The target is a GNAT family N-acetyltransferase from Paenibacillaceae. The site in play spans helices, strands and loops, mixing aromatic side chains with several acidic ones, and the binder is a nanobody (VHH).

Target sequence: MNVTDLVRHARLVQVTRETLPEVHAMWLEAADWMKSQGINQWIASQLTLEAVDYCYSIGYMFIAKSDGESIGTFFLVKAEPDLWGDEGNQADCAYLHRLVVKRAYAGLGLGYRLLDLAAERLREQNLQVFRLDCMADSPKLNELYRKAGFTFRRRVDGDGWSANLYEKPLN

Starting nanobody: QVQLQESGGGLVQPGGSLRLSCAASGFTYPIHEMRWYRQAPGEEREFVAFIRGASGETNYADSVKGRFTISRDNGKNTLYLQMNSLKPEDTAVYFCVAFVNPGSASWGQGTQVTVSS

The predicted pose of the binder on its target:
């Protein structure tokens, strides 16, 4: 499979209740891989079908496909006040969570492609600001977002965790 | 890691009241939403009520609207369910759940509520 064709052919399919188990499987694969790498971010026992259904009920979930193959997933919400405070209720913003590229397709720049596809979808909805976050101590994710054109806003700390908040204009 | 502990269940007569509590501890991320679910023997778990973290917005299953009130203690991460005008059909094990990072859920062990004359 040509890497250029894989990236070029990637498109979003909006998740339905029928396809929620596929998203769930991708979350569990990502959590298992992170555990094998010593990354204590995603806890598999907390990634239940109820958690996937909760995300489905509050936002918009997508599976990225290329040439009929599912290659990743992400989840978008239009409000995030628990992490962003009052800014998280601004009407023209969207927040990306649970970005996954399947391990079989890792290392091919698909993370950037999925972010571009998400941004394209958000522009179609006339949204103005694209936001996300990651653990402050995750060098690969922080680098990915900076290289994808996101600007650091601030760090939020809690007991045993930290998050760097990022945003990018959509115009 | 997040731990949830329910309490306040028991035996009560029809028309009576109970207040359930759920103490949450060990947070590693902001709580986005907390919910009560219930499950009667031989039945599927059913949604009862939710309360959102930052906004405090609440919602209820139709079967409990006007009788049950979900709330939380400011600053203690304790969830409550005030149950009034209880009916035999409210008999169930009641569970609390916290949705901590979008897509992560932690469940309590449940507390039994029995409504019987």
């Amino acid at each position: 499979m040509n890497v250029t064709d894989l990236v070029r052919h990637a498109r979003l399919v909006q998740v339905t209740r029928e396809t929620l188990p596929e998203v769930h499987a991708m979350w569990l694969e990502a959590a298992d891989w992170m555990k094998s790498q010593g990354i204590n971010q995603w806890i598999a026992s907390q990634l239940t079908l109820e958690a996937v259904d909760y995300c489905y009920s509050i936002g918009y979930m997508f599976i990225a496909k290329s040439d009929g193959e599912s290659i990743g997933t992400f989840f978008l919400v239009k409000a995030e006040p628990d992490l962003w405070g009052d800014e998280g209720n601004q009407a023209d913003c969207a927040y990306l969570h649970r970005l996954v590229v399947k391990r079989a397709y890792a290392g091919l720049g698909l993370g950037y492609r999925l972010l571009d596809l998400a941004a394209e979808r958000l522009r179609e909805q006339n949204l103005q600001v694209f936001r996300l976050d990651c653990m402050a101590d995750s060098p690969k994710l922080n680098e990915l977002y900076r290289k994808a054109g996101f600007t650091f806003r601030r760090r939020v700390d809690g007991d045993g965790w930290s998050a760097n908040l990022y945003e990018k204009p959509l115009n | 890691q997040v731990q949830l502990q329910e309490s306040g269940g028991g035996l009560v007569q029809p028309g009576g009241s109970l207040r359930l509590s759920c103490a949450a501890s060990g947070f590693t991320y902001p709580i986005h939403e907390m919910r009560w679910y219930r499950q009667a023997p031989g039945e599927e778990r059913e949604f009862v009520a939710f309360i959102r973290g930052a906004s405090g917005e609440t919602n209820y299953a139709d079967s409990v609207k006007g009788r049950f009130t979900i709330s939380r203690d400011n600053g203690k991460n304790t969830l409550y369910l005030q149950m009034n005008s209880l009916k035999p059909e409210d008999t169930a094990v009641y569970f609390c759940v916290a949705f901590v990072n979008p897509g992560s859920a932690s469940w309590g062990q449940g507390t039994q509520v029995t409504v019987s004359s």

Numbering runs sequentially along each chain, not by an antibody scheme. At the start, the binder's CDR1 touches target E80, D82, W161 and Y54, its CDR2 meets target P81 and D82, and its CDR3 reaches target Q46, A51, Y54, F75, H97 and R98. All mutations are in the binder, each made on the running best. Every structure and outcome here is a computed prediction, with no experiment behind it.

## Candidate 1: P102K

The P102K variant is predicted to gain affinity. In CDR3, proline packs against target F75 and H97. Lysine gives up F75 but keeps H97 and the backbone hydrogen bond to target R98. Next door, binder N101 gains a hydrogen bond to target E80, so replacing the rigid proline may let the loop settle better. K102 is carried forward.

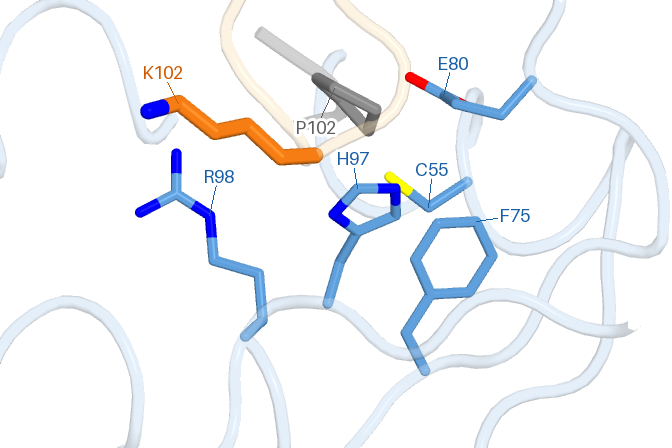
P102K near target F75, E80, H97 and R98, with the old side chain gray, the new one orange and target residues blue. Throughout, dashed lines are the polar contacts of just the one model drawn; only those that persist from model to model count as bonds in the text.

## Candidate 2: E33F

In the model, E33F seems to bind far less strongly than the running best. This CDR1 glutamate rests against target Y54. An aromatic partner for tyrosine sounds reasonable, but no reliable bound structure emerges, perhaps because the ring is too bulky.

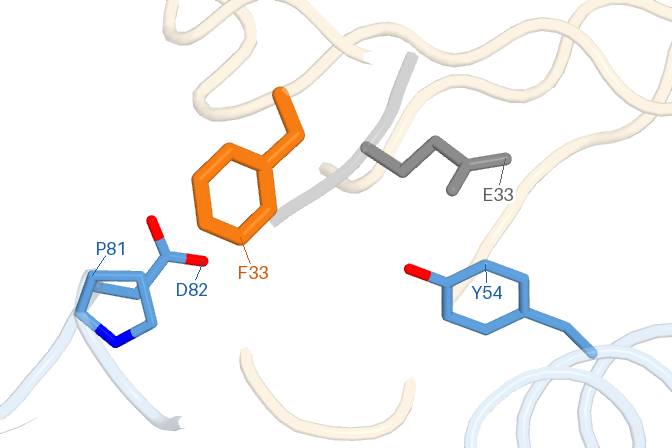
E33F with target Y54, P81 and D82.

## Candidate 3: E33L+G53H

With E33L+G53H, the complex is expected to form less readily. Leucine still lies against target Y54, and the CDR2 histidine only grazes target D82, as glycine does. Binder A54 loses its backbone hydrogen bond to D82. Either mutation could be responsible, and both are dropped.

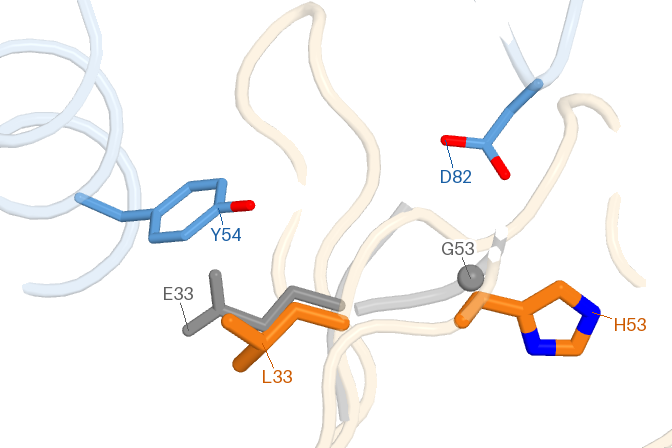
E33L+G53H with target Y54 and D82.

## Candidate 4: Y29H

The short version for Y29H: better predicted binding. The CDR1 tyrosine touches target L83 and hydrogen-bonds to target D133, whereas histidine packs against and hydrogen-bonds to target W161. Binder R35 also gains a salt bridge to target D53, so the benefit may come from a shifted pose. H29 stays.

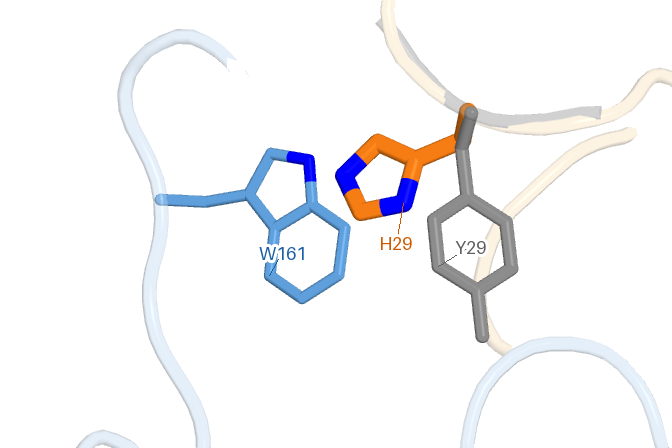
Y29H beside target W161, with the old binder laid onto the new pose.

## Candidate 5: S104I

S104I yields a binder predicted to grip far less firmly than the running best. The CDR3 serine sits against target Q46 and hydrogen-bonds to target R98. Isoleucine has no hydroxyl for that bond and hardly reaches Q46, and several CDR1 contacts disappear too.

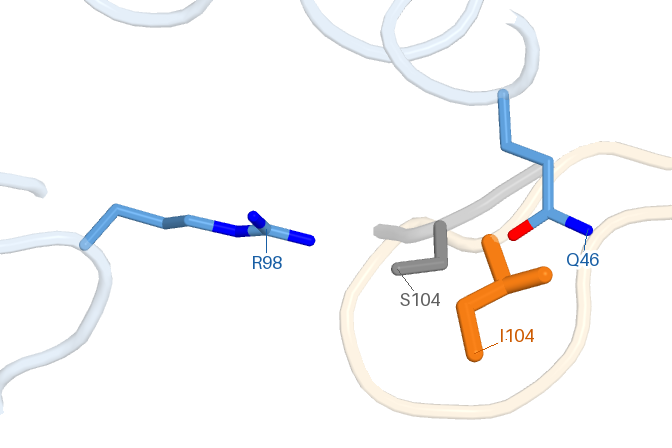
S104I with target Q46 and R98.

## Candidate 6: A105L

The A105L variant loses predicted affinity. This CDR3 position keeps its backbone hydrogen bond to target Q46, and leucine adds packing on target E50 and A51. However, binder T28 and H29 lose contacts with target W161. Extra bulk here may nudge CDR1 out of place, and alanine remains.

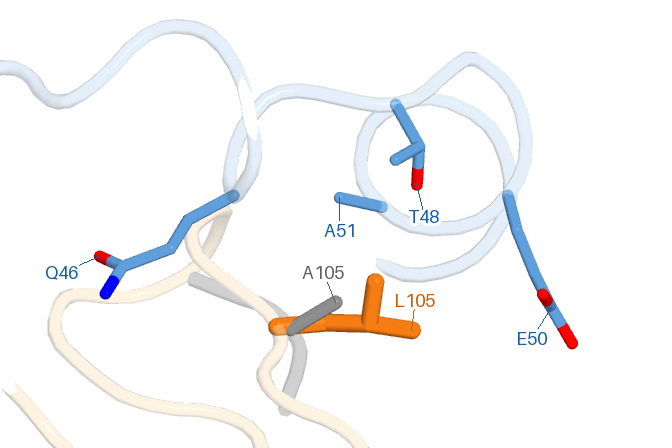
A105L with target Q46, T48, E50 and A51.

## Candidate 7: H29L+G103E

The H29L+G103E variant appears, by computation, to bind far less strongly, with no dependable pose. Leucine cannot make histidine's hydrogen bond to target W161, while glutamate adds bulk and negative charge where the CDR3 glycine skims target A51, C55 and R98. Their effects cannot be separated.

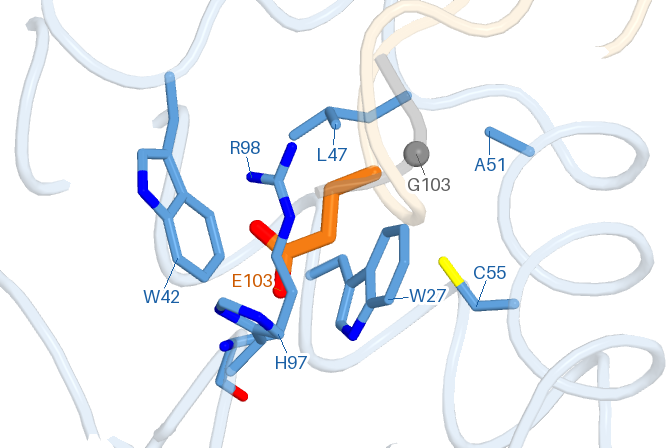
G103E laid onto the earlier design's pose, near target W27, W42, A51, C55, H97 and R98.

## Candidate 8: H29V+P30K

If the binder takes H29V+P30K, the complex is predicted to form more readily. The old CDR1 residues touch target W161 and D82 respectively, yet neither replacement makes a lasting contact. Binder N101 gains a backbone hydrogen bond to target R98, but the contacts do not really explain the gain. Both mutations are kept.

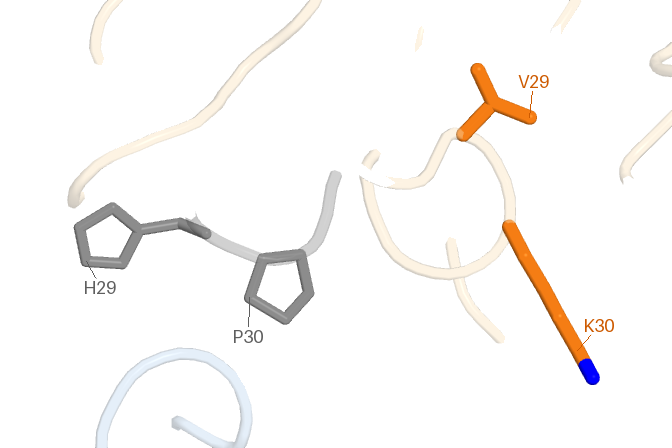
H29V+P30K, with the old binder laid onto the new pose and no target residue close enough to draw.

## Candidate 9: S104I

The short version for S104I on this background: likely much worse binding. Isoleucine does pack against target Q46 this time, but serine's hydrogen bond to target R98 goes, as does the one from binder N101. Nonpolar contact seems a poor trade for them.

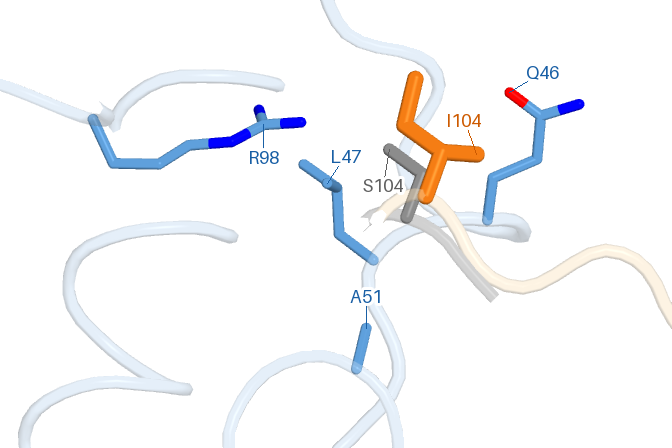
S104I with target Q46, L47, A51 and R98.

## Candidate 10: R35F

R35F gives a far weaker modelled grip than the running best. This CDR1 arginine forms a salt bridge with target D53 and lies against target Y54. Phenylalanine cannot pair with an acid, which plausibly explains why no convincing complex is found.

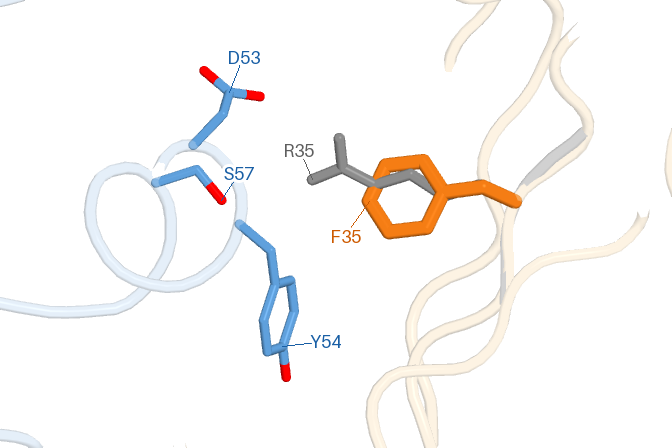
R35F laid onto the earlier design's pose, near target D53, Y54 and S57.

## Candidate 11: G103R+A105H

The G103R+A105H variant gains affinity in the prediction. Where glycine only brushes the target, arginine forms a salt bridge with target D133. Histidine keeps alanine's backbone bond to target Q46 and adds packing and hydrogen bonds with target Q46 and T48. Binder K102 picks up target I58 and F75, although backbone bonds to target R98 are lost. The pair carries forward, with the credit so far undivided.

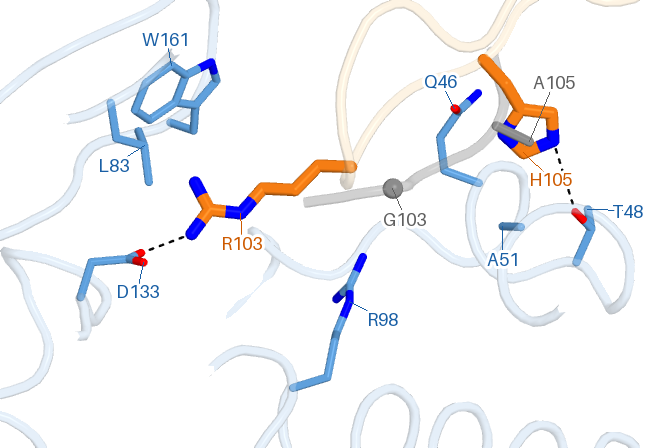
G103R+A105H with target Q46, T48, R98, D133 and W161.

## Candidate 12: H105L

It seems from the model that H105L binds far less strongly than the running best. Leucine keeps the backbone bond to target Q46 and touches target A51, but loses histidine's side-chain contacts with Q46 and target T48. Leucine has now lost to both alanine and histidine, suggesting that bulk pays here only with suitable polar contacts.

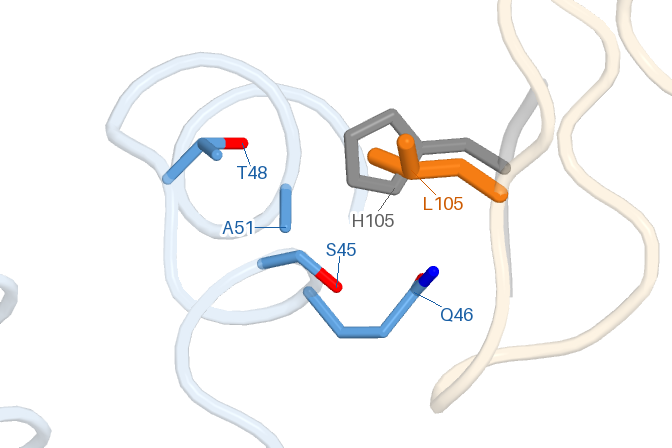
H105L with target S45, Q46, T48 and A51.

## Candidate 13: S104N

With S104N, the complex is expected to form about as readily. Serine now only skims target Q46, and asparagine does the same. Another small polar residue appears tolerable, but the running best keeps serine.

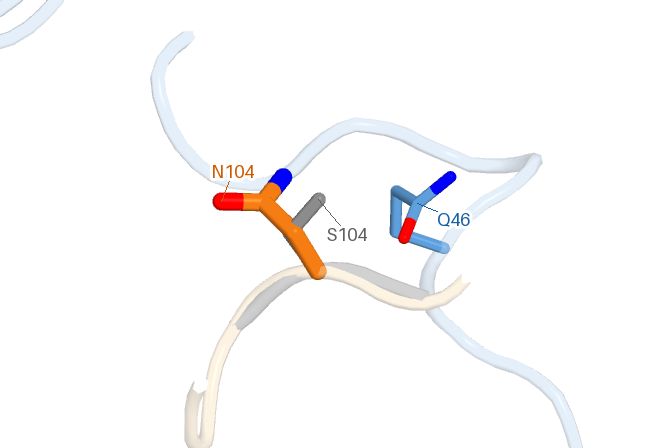
S104N beside target Q46.

## Candidate 14: S104I

The short version for S104I in the current loop: much worse predicted binding. Both residues make only glancing contact with target Q46, so the contacts do not account for it. With no R98 bond left to lose and asparagine tolerated, the branched, hydrophobic side chain may simply suit this loop badly.

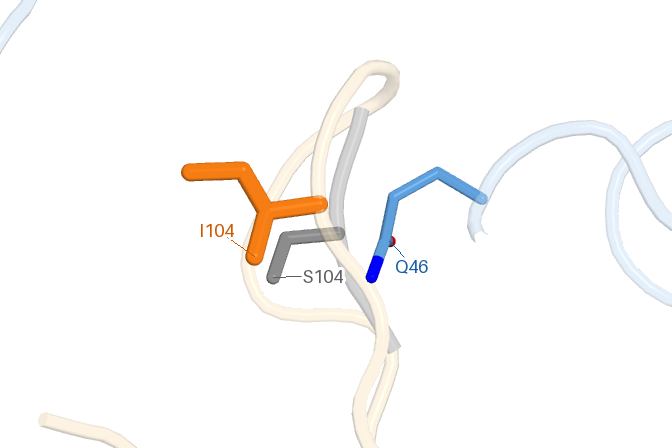
S104I beside target Q46.

## Candidate 15: R103G

R103G yields a binder computed to hold on far less firmly. Going back to glycine removes the salt bridge to target D133, leaving only faint contact with target Q46 and R98. This isolates the arginine's contribution with H105 present, and the charge pair is the likely reason.

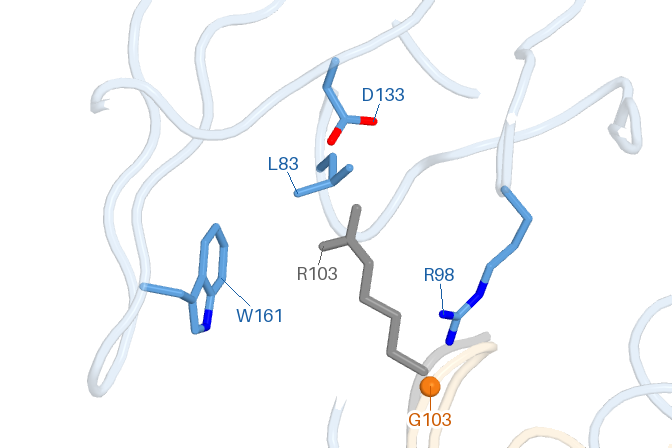
R103G with target L83, R98, D133 and W161.

## Candidate 16: K30P

The K30P variant roughly keeps its predicted affinity. Neither lysine nor proline holds a contact with the target, although binder H32 gains a hydrogen bond to target Y54. Position 30 seems to matter little on this background, and lysine stays.

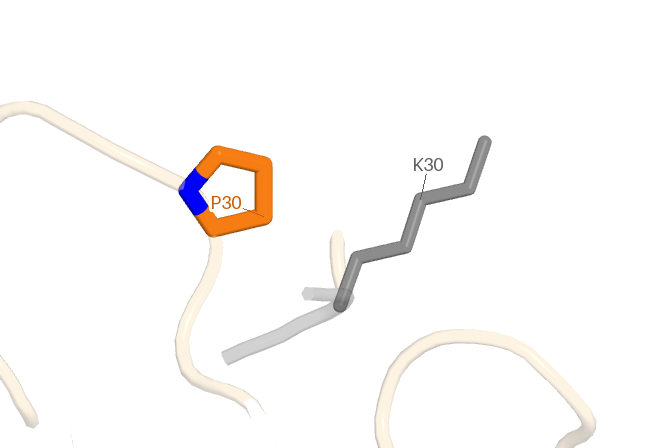
K30P, with the old binder laid onto the new pose and no target residue near enough to draw.

## What the target wants

The overall best is candidate 11, carrying Y29V+P30K+P102K+G103R+A105H relative to the start. It is predicted to bind far better than the starting nanobody, with a confidently modelled interface.

Final nanobody: QVQLQESGGGLVQPGGSLRLSCAASGFTVKIHEMRWYRQAPGEEREFVAFIRGASGETNYADSVKGRFTISRDNGKNTLYLQMNSLKPEDTAVYFCVAFVNKRSHSWGQGTQVTVSS

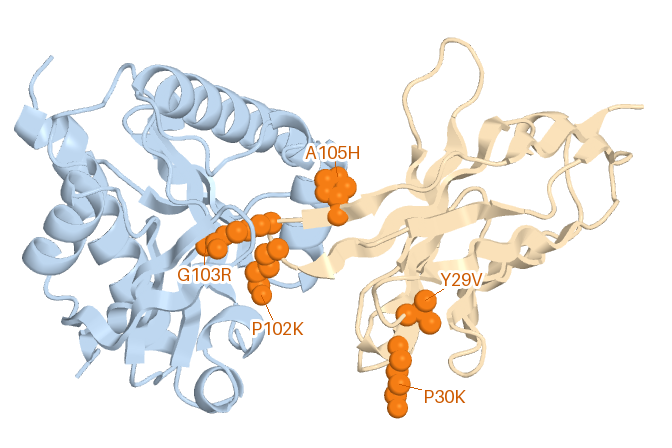
The whole final complex, with the target pale blue, the binder pale orange and side chains that differ from the start as orange spheres.

The predictions favor long, positive side chains facing the target's acids: binder R35 at target D53, R103 at target D133, and K102 at target E80. That lysine also lies against target I58, F75, V77 and H97. At binder position 105 they favor histidine, which both packs against and hydrogen-bonds to target Q46 and T48.

Around these, binder E33, R35 and F99 cover target Y54, binder Y37, F99 and W107 pack against target E50, and binder R35 and R52 hydrogen-bond to target S57. Binder position 104 does best small and polar, as serine or asparagine, while positions 29 and 30 need no steady target contact.

The predictions argue against phenylalanine at binder position 33 or 35, isoleucine at 104, leucine at 105, and removing R103 once H105 is present. At this site, they favor matched charges and hydrogen bonds over added hydrophobic bulk.